Scientist: How does an antibody grip a site crowded with both positive and negative side chains, beside a glycine-rich loop that offers mostly backbone? The target is an archaeal GIY-YIG nuclease family protein, or possibly one domain of it.

Target sequence: MEKDEIIKEIENRVNSAKEKKYTIWTIGITDNLKRRKKEHDNPKHWKDWKADTEEIARNVEKHFLDKRMKGDTGGGDTPNYVYIF

Starting VH and VL, each numbered sequentially: VH: DVQLQESGPSLVKPSQTLSLTCSVTGDFDGPNRWSWIRKFPGNRLEYMGFVRFSGSAYYNPSLKSRISITRDTSKNQYYLDLNSVTTEDTATYYCANFQYYYWGQGTLVTVSA VL: DIVLTQSPATLSVTPGNSVSLSCRASQSDFMYLHWYQQKSHESPRLLIKYAYERESGIPSRFSGSGSGTDFTLSINSVETEDFGMYFCQQGHKLPLTFGGGTKLEIK

Predicted structure:
């Protein structure tokens, strides 16, 4: 998926919640969805998207960290999945 | 409003295990990663690793499995264990978070016979 | 590991003058480059995040710039409270890494 497509889908999900705040969401990037989801204790509201490139995944992550979603920096080698929960 | 404080011994003998606690207090919606960093004499900083709230951890390969980072979520405490220390492990140890860039005050640990 | 090389190791400056501190990365990635100040007996204090974004409460005399592998922290009209150590840090890849630091001291 392209950057703007992933951003739009994340915005739609944030706006669908009862409390429309970025600060209640966690964002991250990974090269392994199953491992990362398990590391986060299998969150109930997990959603993920495959970015076309690592650069797209990192740009989407930064975009929402700038909007004050919770999250850490530093992913694995070539992370191309974006996830929120 | 959020505070991190390191605690533990200031002096450890070679071959022993260095054990430190990071206590997190204050009003916050907890971040995912709690990290340990150390600053050597001469001002070199080394990232040691992190533990997530879930208990999953990352360790810097440079520490060669000597490191363990764990947590107790009921106490909001995060623990560093560094095994088989030498005088080269003498440093100021910090806990930190890189979502909100909180740092503890640091605790100097000297490894000496 | 991404190596961050800071220069110079020491800057001596008279208060009121301006300085620039250099950080060079071993890989072309500046998105998650941050600058910290650390005074004696204190913890690191975030000044600039993402190469350009001044943290809340940081005086406007601090600014960040750079692209590719070359990054700069600028301090216009240095004040006596600005003396201490300055570190760059990358948050792009694990392990996170820090530059060797630049000591800013009174001339």
């Amino acid at each position: 998926m392209e950057k703007d497509e992933i951003i739009k889908e994340i915005e739609n999900r944030v706006n669908s919640a009862k409390e429309k705040k970025y600060t209640i969401w966690t964002i991250g990037i990974t090269d392994n969805l199953k491992r990362r989801k398990k590391e986060h204790d299998n969150p109930k509201h997990w959603k993920d998207w495959k970015a076309d490139t690592e650069e797209i995944a990192r740009n989407v992550e930064k975009h929402f960290l700038d909007k004050r979603m919770k999250g850490d920096t530093g992913g694995g080698d070539t992370p191309n999945y974006v996830y929120i929960f | 409003d959020v505070q991190l404080q390191e605690s533990g011994p200031s002096l450890v003998k070679p071959s022993q295990t260095l054990s430190l606690t990071c206590s997190v207090t204050g009003d916050f919606d907890g971040p995912n990663r709690w990290s340990w960093i150390r600053k050597f004499p001469g001002n070199r900083l080394e990232y040691m690793g992190f533990v997530r709230f879930s208990g999953s951890a990352y360790y810097n390969p440079s520490l060669k499995s000597r490191i363990s980072i764990t947590r107790d979520t009921s106490k909001n405490q995060y623990y560093l264990d560094l095994n088989s220390v030498t005088t080269e492990d003498t440093a100021t140890y910090y806990c930190a978070n890189f979502q909100y860039y909180y740092w503890g005050q640091g605790t100097l640990v000297t490894v000496s016979a | 590991d991404i190596v961050l090389t800071q220069s110079p190791a020491t800057l001596s400056v008279t208060p009121g003058n301006s300085v620039s501190l250099s950080c060079r990365a071993s890989q072309s990635d500046f998105m998650y480059l941050h600058w910290y100040q650390q005074k004696s007996h204190e913890s690191p204090r975030l000044l600039i995040k993402y190469a350009y974004e001044r943290e809340s409460g940081i005086p406007s005399r601090f600014s960040g710039s750079g692209s590719g592998t070359d990054f700069t922290l600028s301090i216009n009209s240095v004040e006596t409270e600005d003396f201490g150590m300055y570190f760059c840090q990358q948050g792009h890849k694990l392990p996170l890494t820090f530059g060797g630091g630049t000591k800013l001291e009174i001339k």

Colleague: Every structure and binding effect here is computed, not measured. Initially, VH meets the target's E39, H40 and K70–T73, while VL faces the helix carrying R58, E61 and K62.

Scientist: What about a candidate with VH R52D, VH Y100P and VL Y32F?

Colleague: VH R52 forms salt bridges with target E39 and D72, VH Y100 grazes K70, and VL Y32 hydrogen-bonds to E61 and the R58 backbone. Predicted affinity is lower, with no reliable pose. Placing aspartate among acids and removing the tyrosine hydroxyl are both plausible costs.

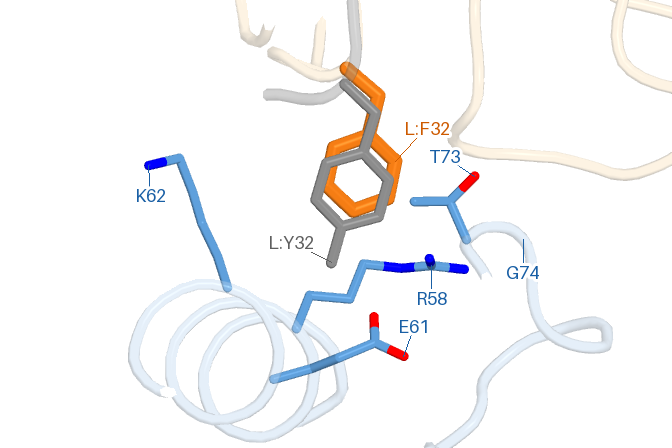
VL Y32F, overlaid on the earlier pose near target R58, E61 and K62, with old side chains gray, new ones orange and target residues blue. Dashes in these pictures mark polar contacts in a single prediction; the discussion ignores those that don't recur across predictions.

Scientist: And VL K49R with VL L94I?

Colleague: VL K49 lies near the target's like-charged R68, and VL L94 rests against G74. This is a poorer predicted binder. Its placement is uncertain, so contacts cannot explain why such conservative mutations cost anything.

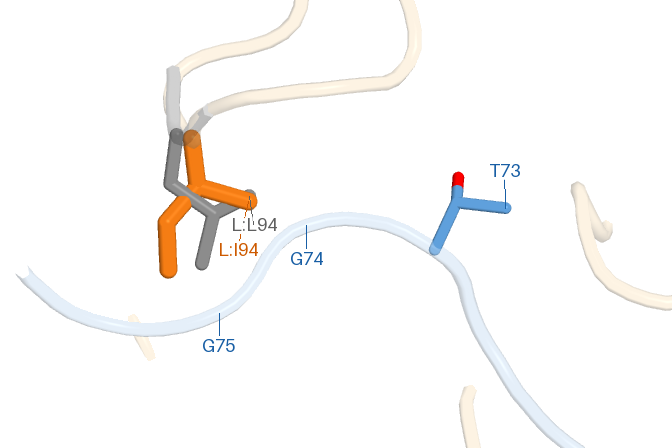
VL L94I, overlaid on the earlier pose beside target T73, G74 and G75.

Scientist: How about VH S56F, VH Q99I and VL Y32D?

Colleague: All three original residues make hydrogen bonds: S56 to the target's E39 backbone, Q99 to its G71 backbone, and Y32 to the helix. The result is a predicted loss without a dependable pose. Phenylalanine and isoleucine side chains cannot hydrogen-bond, and aspartate might repel E61.

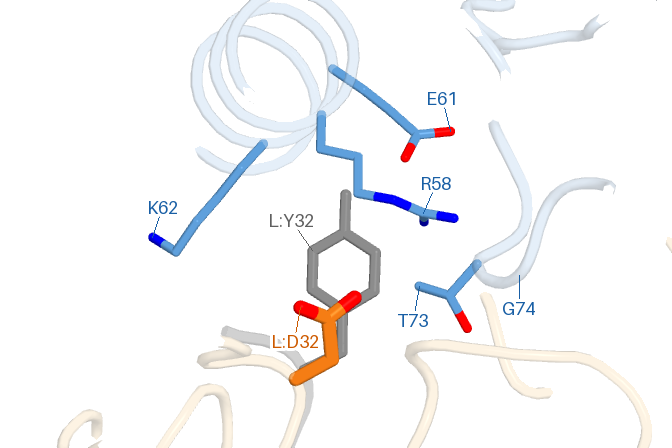
VL Y32D, overlaid on the earlier pose near target R58, E61 and K62.

Scientist: What happens with VL D29V, E53I and H92D?

Colleague: D29 has no stable contact, E53 pairs with target K62 but sits near acidic D66, and H92 leans on R58. Predicted affinity is far higher, and this becomes the running best. The pose shifts: VL I53 meets target L65, VL D92 hydrogen-bonds to G74 backbone to backbone, and VL V29 makes no steady contact. VL Y32 now lies against G74 too, while VH R33 loses its bond to T73. Trading a charge beside D66 for hydrophobic contact may help, though no mutation is isolated.

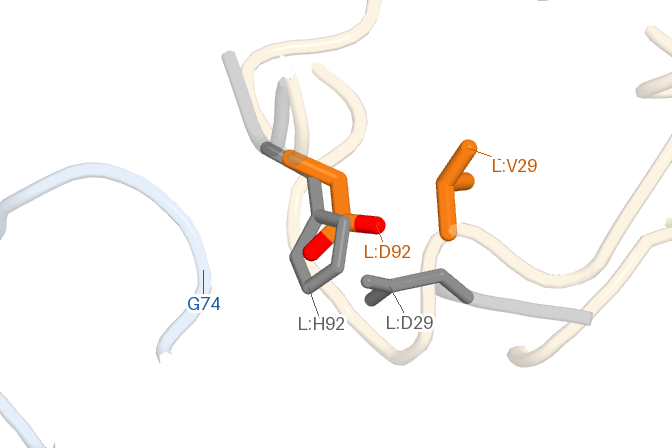
VL H92D and D29V with target G74, the old binder overlaid on the new pose.

Scientist: What does VL M31Y do on that background?

Colleague: The methionine lies against target E61, K62 and L65. Tyrosine is predicted to stabilize the complex and joins the running best. It contacts R58, E61 and K62, hydrogen-bonding to E61 and the R58 backbone, although VL Y52 loses its packing against K62. The ring probably covers the hydrocarbon stems of these charged residues while the hydroxyl finds polar partners.

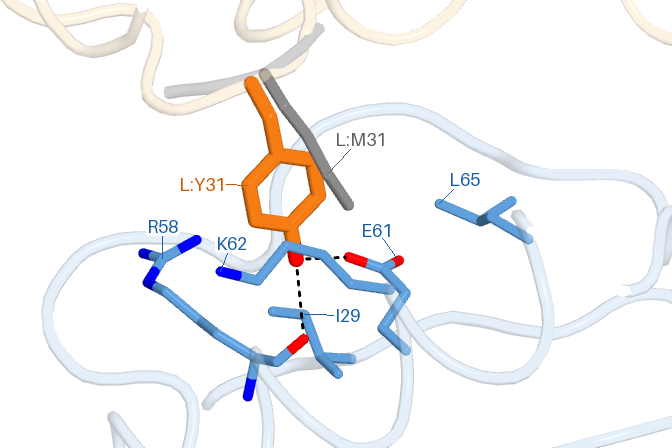
VL M31Y among target I29, R58, E61, K62 and L65.

Scientist: And VH F53K together with VL Y52W?

Colleague: VH F53 only brushes target D41, as VL Y52 does K62 and D66. The pair gives a predicted gain, and both are kept. VH K53 remains peripheral, but VL W52 presses against K62 and hydrogen-bonds to D66, while VL Y50 gains contact with G71. The indole, a broad ring with an NH donor, is the likelier contributor, though it is not tested alone.

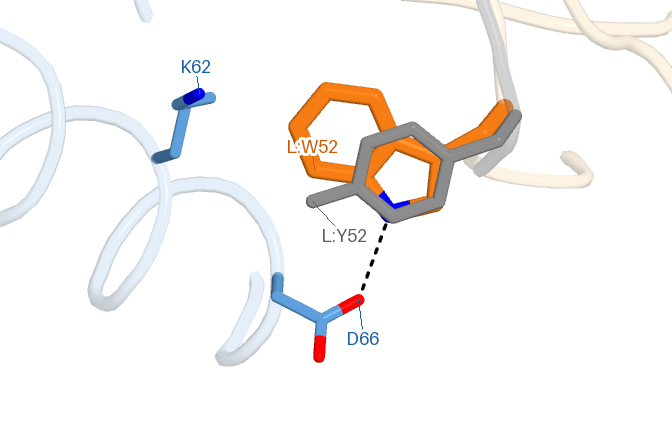
VL Y52W beside target K62 and D66.

Scientist: Suppose we take VL Y32T and W52R?

Colleague: Y32 hydrogen-bonds to target E61 and covers T73 and G74, while W52 holds K62 and D66. The predicted loss is large. VL T32 has no lasting contact, and VL R52 pairs with D66 but approaches positive K62. VH also loses hydrogen bonds to E39 and D41. New salt bridges, including VL D92 to R58, apparently cannot replace the rings.

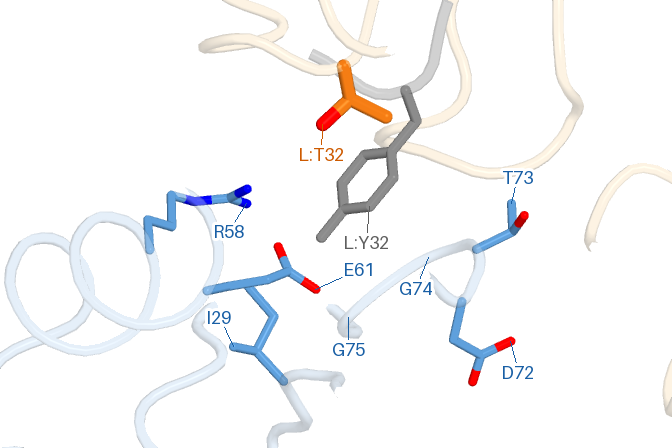
VL Y32T near target R58, E61, T73 and G74.

Scientist: What about VL F30Y alone?

Colleague: F30 rests on target R58. Predicted affinity is essentially unchanged, so phenylalanine stays. Tyrosine makes the same contact, suggesting that its hydroxyl adds nothing.

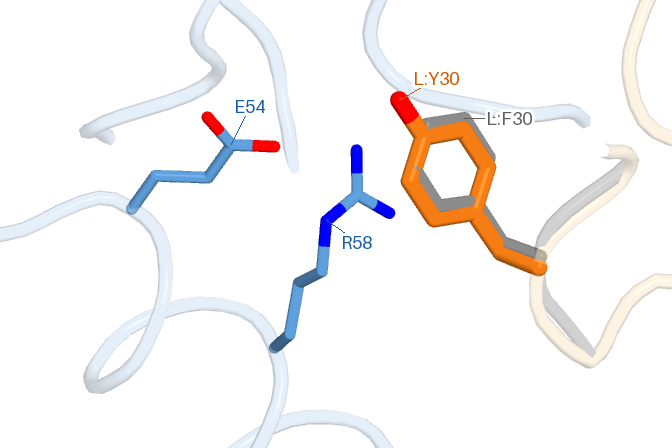
VL F30Y beside target E54 and R58.

Scientist: And VH R33T with VL F30L and VL I53R?

Colleague: VH R33 forms a salt bridge with target D72, VL F30 meets R58, and VL I53 sits against L65 and D66. This is a far poorer predicted binder, with no trustworthy pose. Losing the salt bridge, the ring or the hydrophobic contact could each contribute.

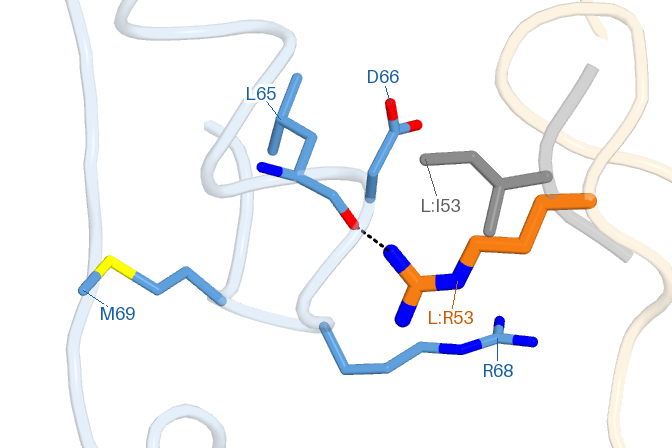
VL I53R near target L65, D66 and R68.

Scientist: How do VL R54K, D92L and L96M fare?

Colleague: R54 and D92 use their backbones to bond with target R68 and G74 respectively, and L96 skims T73. The mutations are predicted to destabilize the complex. Both backbone bonds survive, VL M96 has no steady contact, and VL Y32 gains a bond to R58. These contacts do not clearly explain the decline.

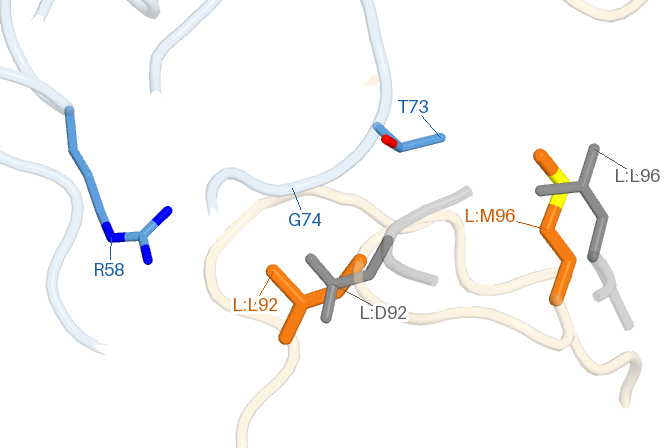
VL D92L and L96M near target R58, T73 and G74.

Scientist: What of VH R52M?

Colleague: In the current pose, the arginine hydrogen-bonds to the target's E39 backbone and lies along E39 and D41. The prediction is about level, and arginine stays. Methionine keeps the packing without the bond, so the charge seems dispensable here.

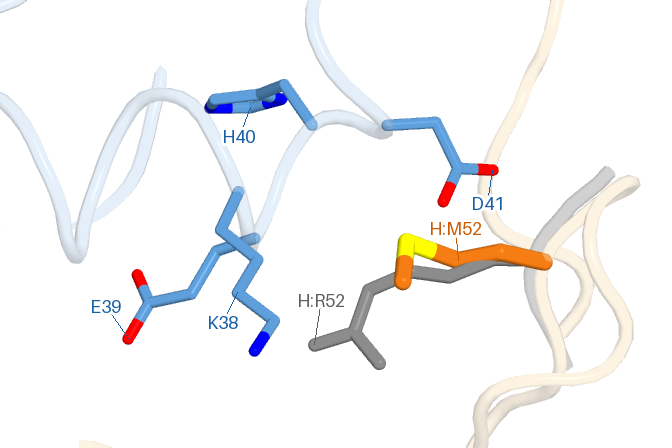
VH R52M beside target E39, H40 and D41.

Scientist: And VH S56T, VL Y31Q and VL D92E?

Colleague: VH S56 now lacks a stable contact, VL Y31 spans the target helix from R58 to L65, and VL D92 bonds to the G74 backbone. Predicted affinity is much lower. VH T56 finds no partner and VL E92 keeps the backbone bond, but VL Q31 retains only a hydrogen bond to E61. The missing ring is the likeliest cause.

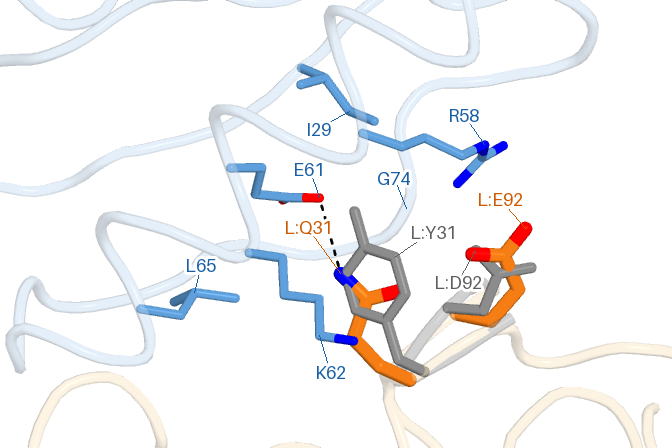
VL Y31Q and D92E near target R58, E61, K62, L65 and G74.

Scientist: What about VH Q99L, VL Y31W and VL I53E?

Colleague: VH Q99 grazes target K70, VL Y31 both covers and hydrogen-bonds to the helix, and VL I53 meets L65 and D66. Together they are predicted to destabilize the complex greatly. VH L99 reaches D72, VL W31 touches R58 and K62 without tyrosine's hydrogen bonds, and VL E53 contacts R68 instead. VH S54 also loses its bonds to D41. An aromatic ring alone may not suffice at VL 31, though the other mutations cloud that inference.

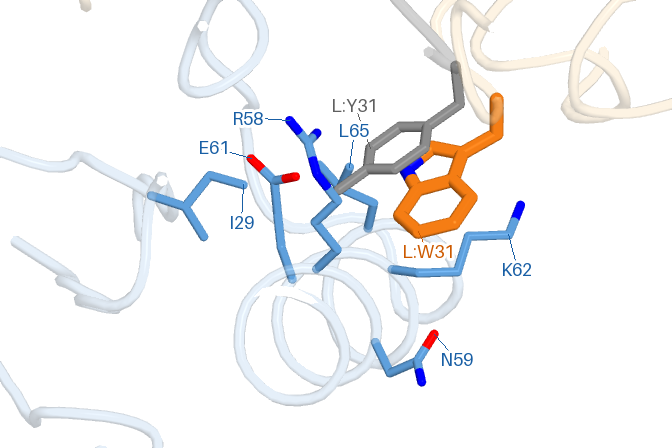
VL Y31W near target R58, E61, K62 and L65.

Scientist: And VL Y31R, Y32R and I53Y?

Colleague: Both tyrosines hydrogen-bond to target E61, and the isoleucine lies on L65 and D66. A large predicted loss follows, and the pose is unresolved. Arginines could pair with E61, but might be repelled by neighbouring R58 and K62.

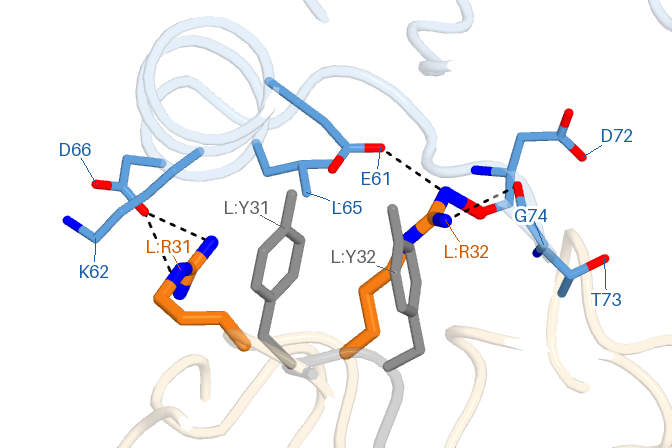
VL Y32R and Y31R near target E61, K62, L65 and T73.

Scientist: What if VH R52M comes with VH Q99R?

Colleague: R52 touches target E39 and D41, and Q99 just reaches K70. Predicted affinity hardly moves, so neither is kept. VH M52 lies against E39, H40 and D41, while VH R99 hydrogen-bonds to T26 and touches K70. Repulsion from that lysine may offset the new contacts.

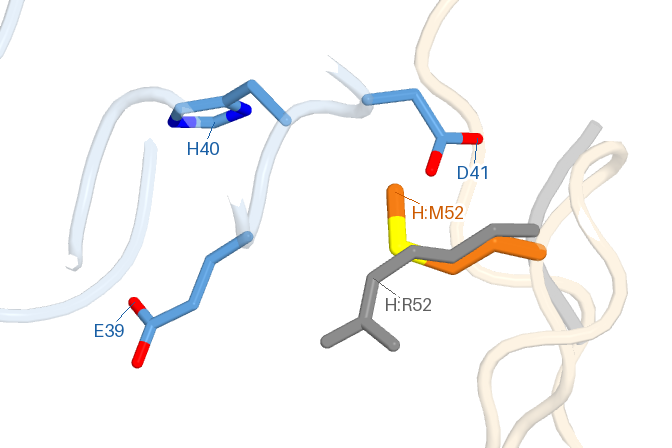
VH R52M beside target E39, H40 and D41.

Scientist: How about VH S54A?

Colleague: The serine hydrogen-bonds to target D41 through both backbone and side chain. This is a comparable predicted binder, leaving the running best unchanged. Alanine only brushes D41, so those bonds probably contribute little.

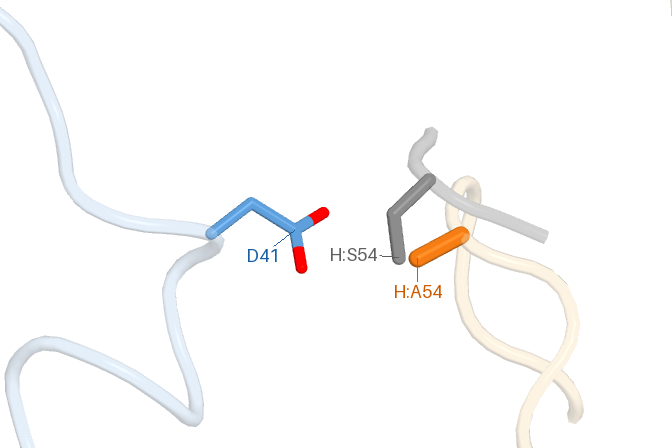
VH S54A beside target D41.

Scientist: And VH F98V?

Colleague: F98 has no persistent target contact. There is no clear predicted change, and phenylalanine stays. Valine makes no steady contact either, which probably explains the tolerance.

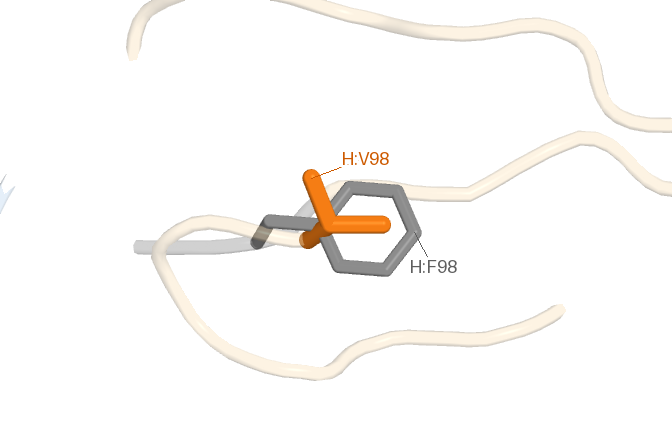
VH F98V, with no target residue close enough to draw.

Scientist: What does VL I53A do?

Colleague: The isoleucine rests against target L65 and D66. Predicted affinity is lower. Alanine loses those contacts, and VL Y50 loses its hold on G71 and the D72 backbone. Isoleucine's bulk likely fills this spot and helps seat Y50.

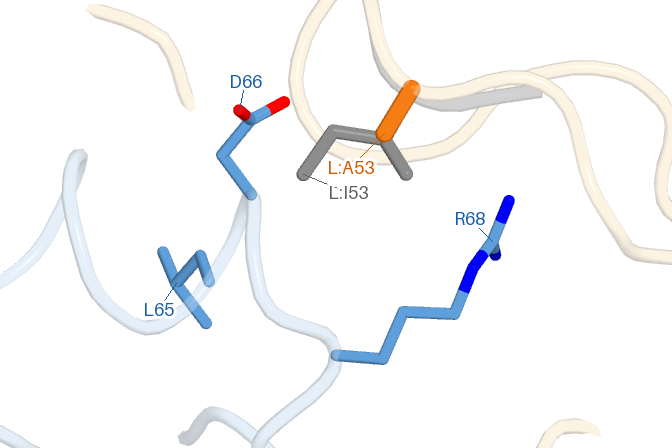
VL I53A near target L65, D66 and R68.

Scientist: So which design is best overall?

Colleague: The one carrying VH F53K and VL D29V, M31Y, Y52W, E53I and H92D. Its predicted affinity is far higher than the starting design's, and its interface is confidently modelled.

Final sequences: VH: DVQLQESGPSLVKPSQTLSLTCSVTGDFDGPNRWSWIRKFPGNRLEYMGFVRKSGSAYYNPSLKSRISITRDTSKNQYYLDLNSVTTEDTATYYCANFQYYYWGQGTLVTVSA VL: DIVLTQSPATLSVTPGNSVSLSCRASQSVFYYLHWYQQKSHESPRLLIKYAWIRESGIPSRFSGSGSGTDFTLSINSVETEDFGMYFCQQGDKLPLTFGGGTKLEIK

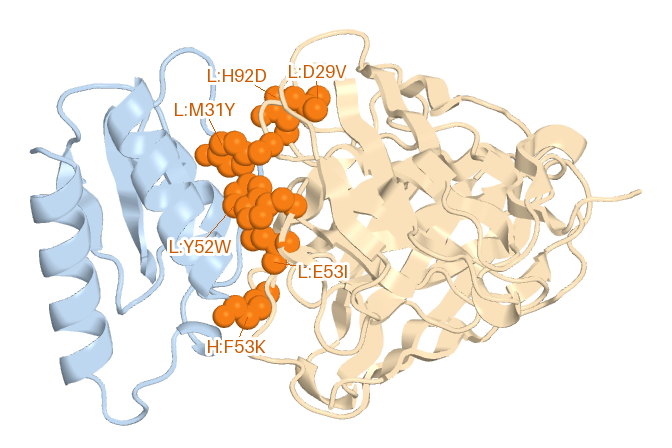
The whole final complex, with the target pale blue, the binder pale orange and side chains that differ from the start as orange spheres.

Scientist: What does this target want from a binder?

Colleague: The predictions favor VL rings that cover the charged helix while hydrogen-bonding to it: Y31 and Y32 around target E61, and W52 at K62 and D66. They also favor isoleucine's hydrophobic bulk at VL 53, against L65. Single mutations support positions 31 and 53; the evidence for 32 and 52 comes from combinations.

Around that core, either phenylalanine or tyrosine serves at VL 30, and VL Y50 and D92 bond to the target loop's backbone. VH R33 pairs with D72, though its contribution is never isolated. VH 52, 54 and 98 tolerate the individual mutations tried.

The predictions argue against shrinking VL 53, and against combinations that put a charge there or exchange the core rings for small, flexible or charged side chains. On this mixed-charge surface, they favor close packing with well-placed hydrogen bonds over extra salt bridges.